# Mutating a minibinder against a bacterial mRNA interferase

The starting design was a 76-residue minibinder that laid a small β-sheet and one helix against its target, a bacterial mRNA interferase.

Target sequence: MKMKSDEPAEVRRGDILWINCDPSVGAEPRKTRTCLVVSNDLANRFGQAVTVIPTQRYSAERARRAYMVDLRGPRSDLPSARVANASMIMTYDRSRIAARAGRVSRETLRAVDSALALHLGIEAAREAG

Starting design: QSPDEVEVNFGERDGKLYAWMERRGRRFTREVTFDQFDEVEDLVDELAPNGLLPLDKAVAMMSEVVPELVEEFLAN

The predicted pose of the binder on its target:
């Protein structure tokens, strides 16, 4: 079944998507990764692009890194336990979205916010404030 | 650009998962399980971020994960 490019985007911050990472065109499978949407929902609704971070299989070693976010939580549509790599921020044209894979919780998104701020050198809001 | 370099990569298409090995413009692709996909992704991320490996390493690593792909790759 062919995906329609003009369907309303239900892409929301916190969605996990299969993203075609390979710029090449053709009938062969392209390099594809699961990615977590981190762009805001206004950009997601009205923009031509989506900003994401890739996910990888969870391991305790990966989860200890400050820029890695453990995505384990309430059941999601994810096939396995994942971490998100907040150091690998990418922006892709929406045409690269291949499929939906799941969602993460709001609590997980707060951890992602902290990891992104750390990576980008942005001062986090003080907890007492 | 070693003449014995092999591309090892992975992707999703139409709800199915794939891994492949490509050398000198010839690609050999196999539908894989989610566990195999994760293993290939891990190997590529850890050891070949540009997707390229020496032939002997690509064969050795992929034989443990997707042996049927390696058999087809080596037969051709």
């Amino acid at each position: 079944m062919k995906m329609k490019s003009d369907e309303p985007a239900e892409v929301r911050r916190g969605d996990i998507l299969w993203i075609n990472c390979d710029p090449s065109v053709g009938a062969e499978p392209r390099k594809t990764r699961t990615c977590l949407v981190v762009s805001n929902d206004l950009a997601n609704r009205f923009g031509q692009a989506v900003t994401v971070i890739p996910t990888q299989r969870y391991s305790a070693e990966r989860a200890r890194r400050a820029y890695m976010v453990d995505l384990r939580g309430p059941r999601s549509d994810l096939p396995s336990a994942r971490v998100a790599n907040a150091s690998m921020i990418m922006t892709y044209d929406r045409s690269r979205i291949a499929a939906r894979a799941g969602r993460v919780s709001r609590e997980t998104l707060r951890a992602v916010d902290s990891a992104l701020a750390l990576h980008l050198g942005i001062e986090a809001a003080r907890e007492a404030g | 650009q070693s003449p014995d370099e092999v591309e090892v990569n992975f992707g999703e298409r139409d709800g199915k998962l794939y891994a492949w090995m490509e050398r000198r413009g010839r690609r050999f692709t196999r539908e894989v399980t989610f566990d195999q996909f994760d293993e290939v992704e891990d190997l590529v991320d850890e050891l070949a971020p540009n997707g390229l490996l020496p032939l002997d390493k690509a064969v050795a690593m992929m034989s443990e994960v997707v042996p049927e792909l390696v058999e087809e790759f080596l037969a051709n």

The binder's first strand made backbone hydrogen bonds from Phe10 and Glu12 to the target's Thr32. Its Tyr18 and Trp20 lay on the target loop around Pro29, while its Leu17 and Phe37 covered target Trp18. Along the binder's helix, Asp38, Glu39, Glu41, Asp42 and Asp45 faced the target's Arg33, Arg57, Arg62 and Arg82.

All structures and outcomes here were computed predictions, not laboratory measurements. Each trial mutated the best binder so far, called the reference, and was compared with it.

## Trial 1: Aspartate 38 to asparagine

Changing aspartate 38 to asparagine had a strongly negative predicted effect. Asp38 had rested on the target's Arg57, hydrogen-bonded to its Ser80 and formed a salt bridge with its Arg82. With the similarly sized but neutral amide, the model could not place the binder reliably, suggesting that a side chain this short needed its charge.

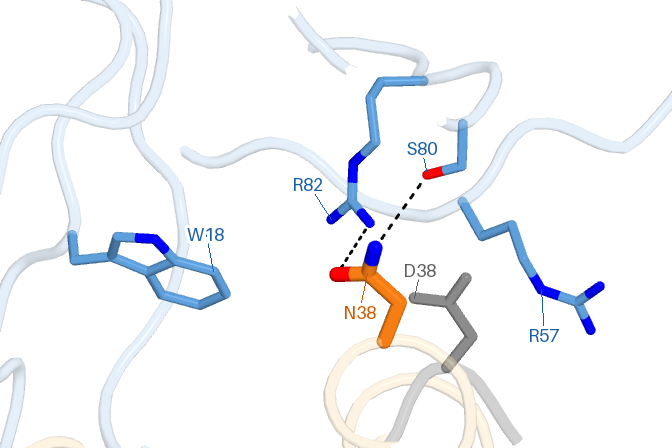
Aspartate 38 to asparagine, with the old side chain in gray, the new in orange, and target Trp18, Arg57, Ser80 and Arg82 in blue. Each close-up shows one of several predicted models, with close polar atoms joined by dashes; some don't hold up in repeat predictions, and the text doesn't count them.

## Trial 2: Phenylalanine 10 to aspartate

With phenylalanine 10 changed to aspartate, the design ranked far worse. The ring had lain against target Lys31 and Arg33, and the mutant found no convincing position. Although those neighbours are basic, aspartate is a poor strand former and may have unsettled the pairing with target Thr32.

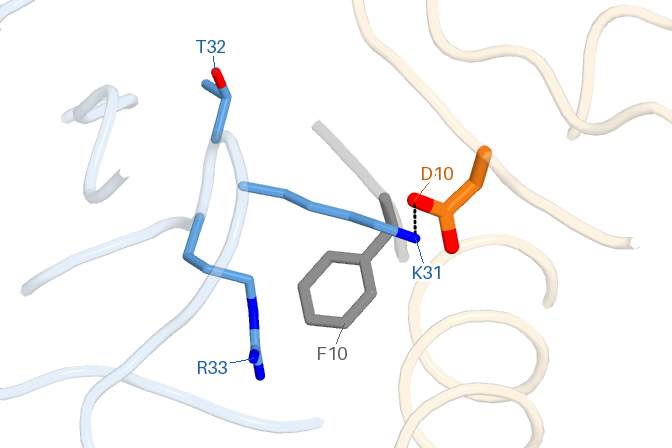
Phenylalanine 10 to aspartate, beside target Lys31, Thr32 and Arg33.

## Trial 3: Asparagine 9 to threonine, glutamate 41 to isoleucine

Together, asparagine 9 to threonine and glutamate 41 to isoleucine made binding much less likely, by the model. Asn9 had touched target Lys31, and Glu41 had bridged target Arg33 and Arg82. Losing that carboxylate could explain why the docking became uncertain, but neither mutation was tested alone.

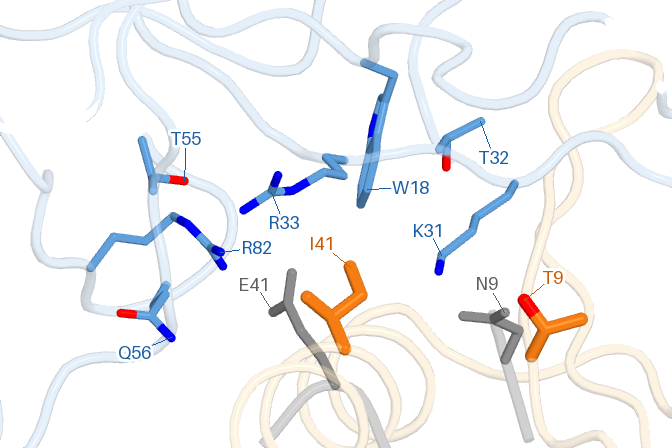
Asparagine 9 to threonine and glutamate 41 to isoleucine, with target Lys31, Arg33 and Arg82.

## Trial 4: Arginine 13 to histidine, aspartate 38 to glutamine

The design with arginine 13 to histidine and aspartate 38 to glutamine ranked better and became the reference. Arg13's hydrogen bond to the backbone of target Ala27 disappeared, and His13 made no consistent contact. Gln38 stayed against target Arg57 and met target Arg82 through a hydrogen bond instead of a salt bridge, while binder Phe34 gained contact with target Ser80. Glutamine's extra reach may have let it serve where asparagine could not, though the gain belonged to the pair.

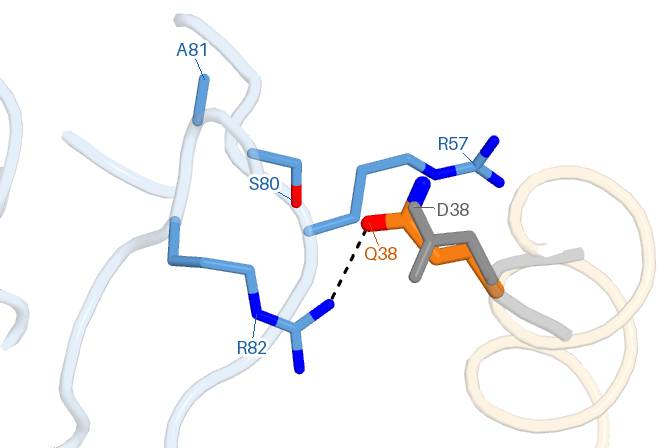
Aspartate 38 to glutamine, among target Arg57, Ser80, Ala81 and Arg82.

## Trial 5: Arginine 27 to leucine, glutamate 41 to alanine

Combining arginine 27 to leucine with glutamate 41 to alanine was predicted to be highly deleterious. Arg27 had hydrogen-bonded to the backbone of target Pro29, and Glu41 had paired with target Arg33 and Arg82. Neither nonpolar replacement could supply such bonds, and either loss might explain why no dependable complex emerged.

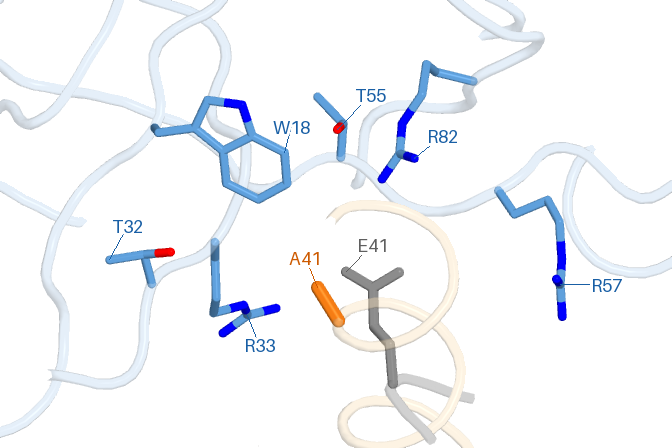
Glutamate 41 to alanine, with target residues including Trp18, Arg33 and Arg82.

## Trial 6: Glutamate 39 to tyrosine

Mutating glutamate 39 to tyrosine had a positive predicted effect and was carried forward. The salt bridge to target Arg57 gave way to packing against the same residue, and binder Asp42 also settled against it. An aromatic ring offers arginine a broad surface, which apparently more than repaid the lost charge.

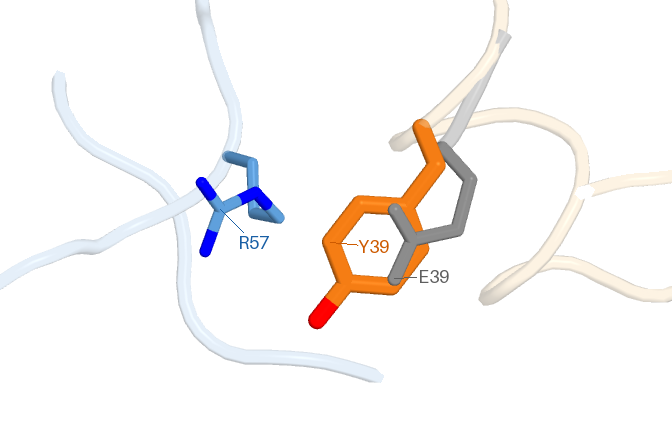
Glutamate 39 to tyrosine, next to target Arg57.

## Trial 7: Aspartate 45 to asparagine

The aspartate 45 to asparagine mutant was predicted to bind far worse. Asp45 had formed a salt bridge with target Arg33, which Asn45 only grazed, and binder Glu41 lost its own bridge to that arginine. Asp45 may therefore have held it where both acids could reach.

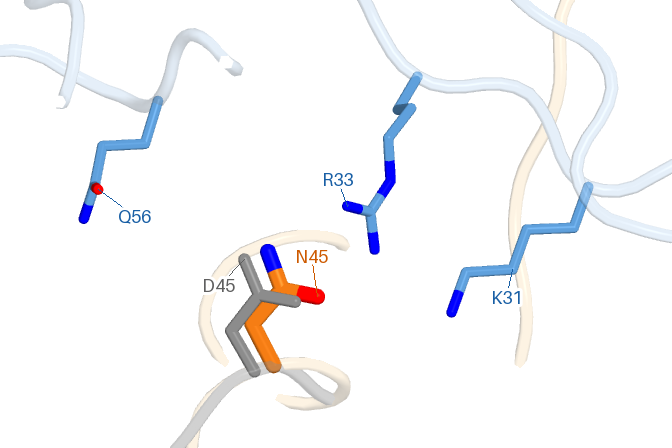
Aspartate 45 to asparagine, near target Lys31, Arg33 and Gln56.

## Trial 8: Glycine 11 to aspartate

Changing glycine 11 to aspartate left the design ranking much worse. Gly11 had only brushed target Arg30, Lys31 and Thr32, yet replacing it cost both flanking backbone bonds to Thr32 and binder Tyr18's contact with target Pro29. Asp11 itself hardly met the target, and new hydrogen bonds from binder Asn9 and Val44 to target Lys31 and Arg30, respectively, did not compensate. Glycine's small size had probably let the strand approach closely.

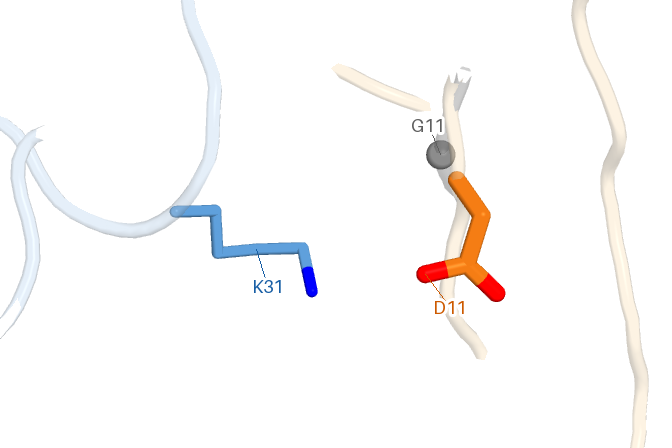
Glycine 11 to aspartate near target Lys31, with the old binder superimposed on the new pose.

## Trial 9: Phenylalanine 10 to valine, glutamate 41 to glutamine

The predicted effect of phenylalanine 10 to valine with glutamate 41 to glutamine was sharply negative. The ring against target Lys31 and Arg33 was gone, as was the charge bridging target Arg33 and Arg82, and the binder's placement became uncertain. Again a design lacking Glu41 had fallen far, which implicated that charge without isolating it.

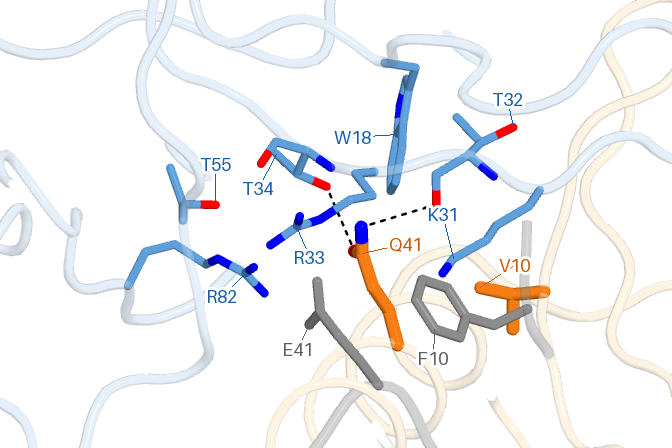
Phenylalanine 10 to valine and glutamate 41 to glutamine, with target Lys31, Thr32, Arg33 and Arg82.

## Trial 10: Aspartate 45 to glutamate

Lengthening aspartate 45 to glutamate made the design less likely to bind, by the model. The salt bridge to target Arg33 survived, while binder Phe34 shifted from target Ser80 to Leu78. Keeping the charge seemed to limit the damage, but the longer side chain may have nudged the helix.

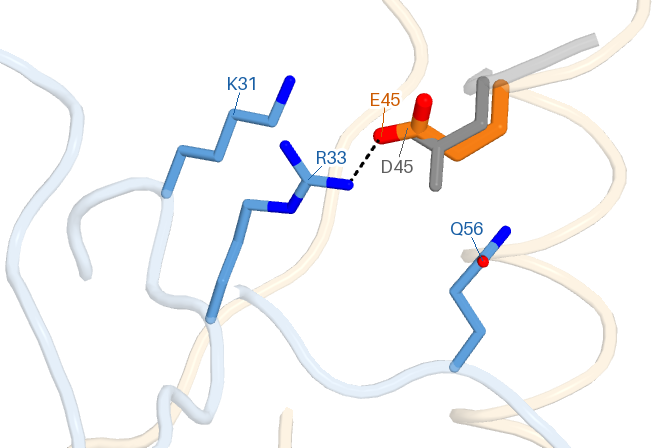
Aspartate 45 to glutamate, beside target Lys31, Arg33 and Gln56.

## Trial 11: Phenylalanine 34 to tryptophan

With phenylalanine 34 changed to tryptophan, the design was predicted to bind better and became the reference. The indole kept the contacts with the target's Pro79, Ser80 and Arg82, reached its Trp18 and added a hydrogen bond to Ser80. A larger ring with a polar NH apparently suited this patch, even though binder Arg27 lost its packing and salt bridge with target Glu28.

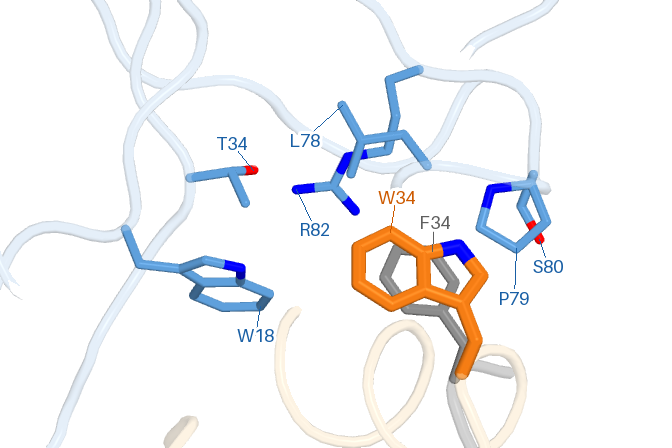
Phenylalanine 34 to tryptophan, among target Trp18, Leu78, Pro79, Ser80 and Arg82.

## Trial 12: Phenylalanine 10 to isoleucine, tyrosine 39 to lysine

Phenylalanine 10 to isoleucine, paired with tyrosine 39 to lysine, ranked worse. Ile10 kept the backbone bond to the target's Thr32 and the contact with its Arg33, but no longer lay on its Lys31. Lys39 made no lasting contact, perhaps repelled by target Arg57, where the tyrosine had packed. Binder Glu41 also lost its bridge to target Arg33, and either mutation could have been responsible.

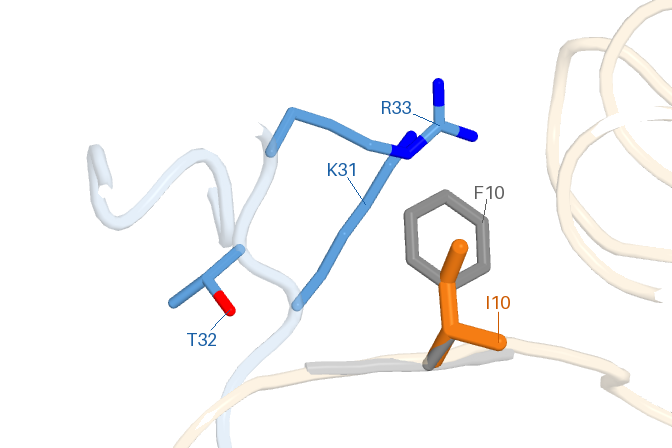
Phenylalanine 10 to isoleucine, with target Lys31, Thr32 and Arg33.

## Trial 13: Tryptophan 34 to valine

Mutating tryptophan 34 to valine was predicted to be deleterious. Of the indole's target partners, Trp18, Pro79, Ser80 and Arg82, valine retained only Pro79, and binder Tyr39 came away from target Arg57. Valine was probably too small to span the patch.

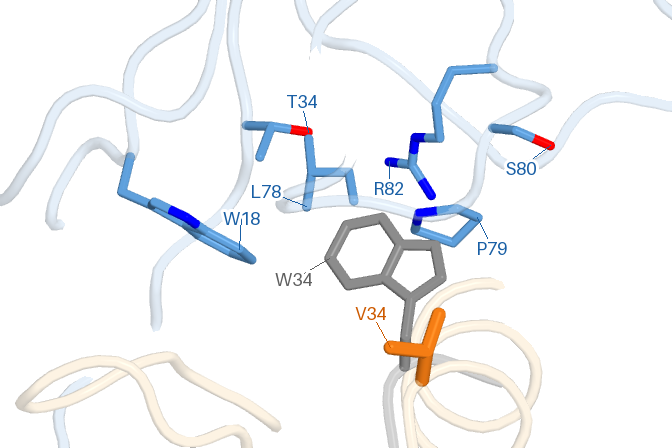
Tryptophan 34 to valine, with target Trp18, Pro79, Ser80 and Arg82.

## Trial 14: Phenylalanine 10 to proline

Phenylalanine 10 to proline was predicted to be roughly neutral, so the reference stayed. Packing against target Lys31 and Arg33 disappeared, and binder Glu7 came near the like-charged target Asp22. The backbone bond to target Thr32 persisted, presumably through the carbonyl, since proline has no amide hydrogen. That suggested the backbone mattered more here than the ring.

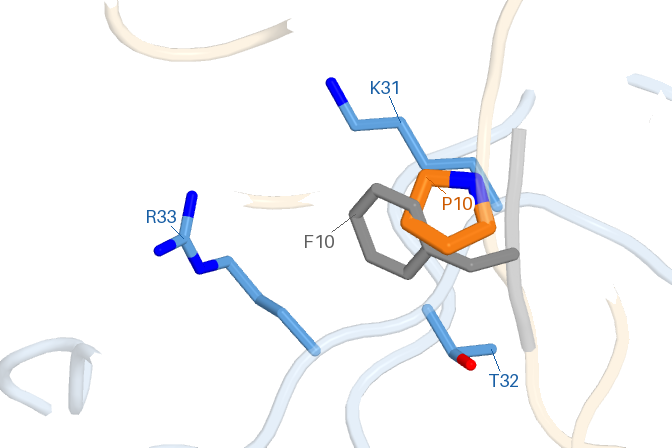
Phenylalanine 10 to proline, alongside target Lys31, Thr32 and Arg33.

## Trial 15: Glutamate 12 to arginine, tyrosine 39 to glutamate

Glutamate 12 to arginine and tyrosine 39 to glutamate together made binding more likely, by the model, and both were kept. Arg12 preserved the contact with target Trp18 and the backbone bond to target Thr32, and now packed against that threonine too. Glu39 restored the salt bridge to target Arg57 while still lying against it. Elsewhere, binder Arg27, Glu41 and Asp45 gained interactions with target Glu28, Arg33 and Gln56, respectively, and binder Phe10 left target Arg33. Since tyrosine had earlier outranked glutamate at position 39, this paired result did not show that the reversion itself helped.

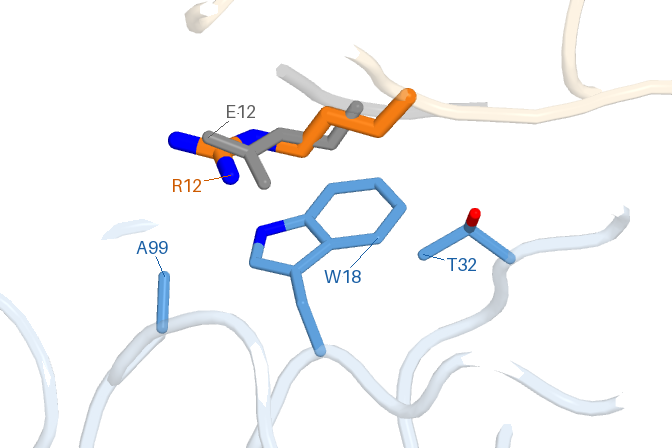
Glutamate 12 to arginine, near target Trp18, Thr32 and Ala99.

## Trial 16: Aspartate 42 to valine

The design with aspartate 42 changed to valine was predicted to bind much worse. Asp42 had formed salt bridges with target Arg57 and Arg62, and without it the model found no trustworthy arrangement. A hydrocarbon side chain presumably left both charges short of a partner.

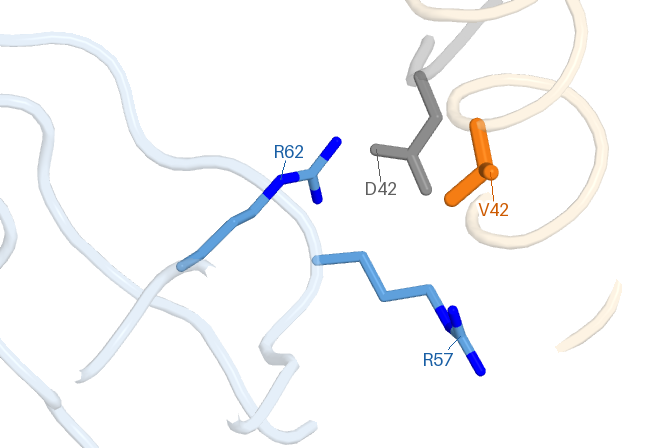
Aspartate 42 to valine, beside target Arg57 and Arg62.

## Trial 17: Tryptophan 34 to glutamine

For tryptophan 34 to glutamine, the predicted effect was negative. The indole had covered the target's Trp18, Leu78, Pro79 and Arg82 and bonded to its Ser80, whereas glutamine merely skimmed Pro79 and Ser80. Binder Glu41 also stopped packing against target Arg33. A flexible hydrogen-bond donor seemed no substitute for the broad ring.

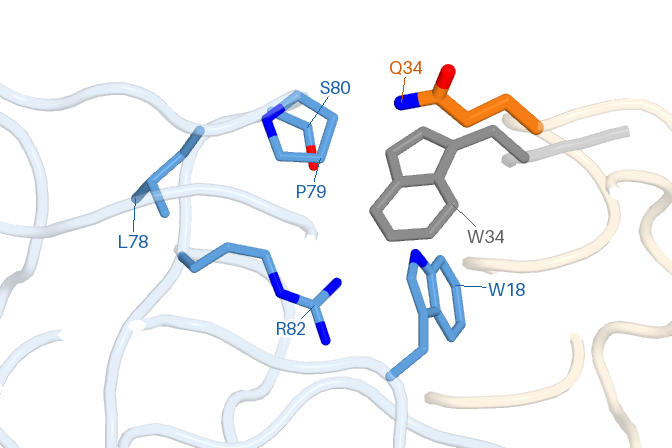
Tryptophan 34 to glutamine, among target Trp18, Leu78, Pro79, Ser80 and Arg82.

## Trial 18: Aspartate 45 to arginine

Switching aspartate 45 to arginine was predicted to be severely deleterious. Asp45 had made a salt bridge to target Arg33 and a hydrogen bond to target Gln56. The mutant had no well-defined binding position, plausibly because one positive charge would have faced another.

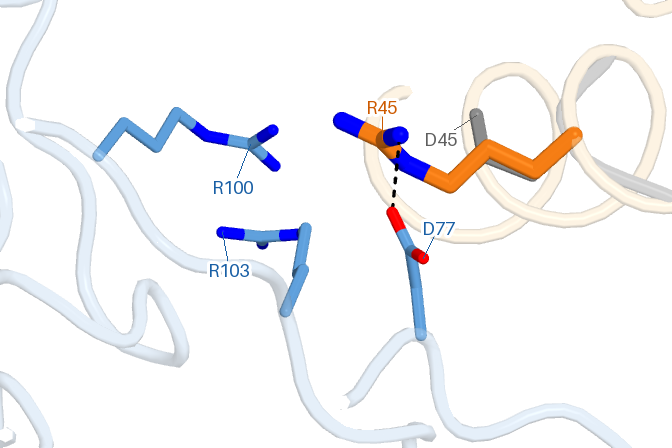
Aspartate 45 to arginine, with the old binder overlaid on the new pose and target Asp77, Arg100 and Arg103 drawn.

## The final design

The best design was the one from trial 15, which ranked far better than the start and had a confidently predicted interface. It carried glutamate 12 to arginine, arginine 13 to histidine, phenylalanine 34 to tryptophan and aspartate 38 to glutamine, with position 39 back at glutamate. In this complex, binder His13 rested on target Pro29, and binder Gln38 hydrogen-bonded to target Ser80 and Arg82.

Final sequence: QSPDEVEVNFGRHDGKLYAWMERRGRRFTREVTWDQFQEVEDLVDELAPNGLLPLDKAVAMMSEVVPELVEEFLAN

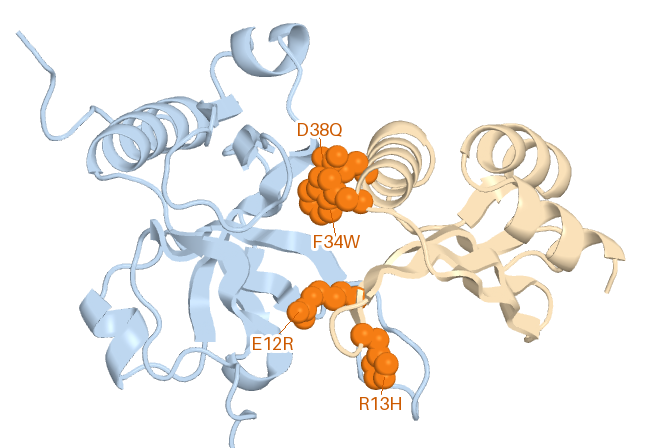
The whole final complex, with the target in pale blue, the binder in pale orange and side chains that differ from the start as orange spheres.

## What this target wants from a binder

The predictions favored an acidic helix face against the target's arginines. That meant aspartate at binder position 42 for target Arg57 and Arg62, and aspartate at 45 for target Arg33, where neutralizing or reversing the charge was very costly and even glutamate ranked worse. Binder Glu41 also looked worth keeping, although it was never mutated alone. Position 38 accepted aspartate or, alongside His13, glutamine, but not asparagine. Position 39 could meet target Arg57 with tyrosine or glutamate, while lysine was suspect.

At binder position 34, the model preferred tryptophan, which spanned target Trp18 and the loop around Pro79 and Ser80. Every smaller residue tried there ranked lower.

Along the binder's first strand, the predictions favored intact backbone bonds from positions 10 and 12 to target Thr32, with glycine between them. Position 10 took phenylalanine or proline about equally, and arginine at 12 belonged to a beneficial pair. Aspartate at 10 or 11 was best avoided: although this target surface is basic, acids appeared to help only where they met its charges without disturbing the strand.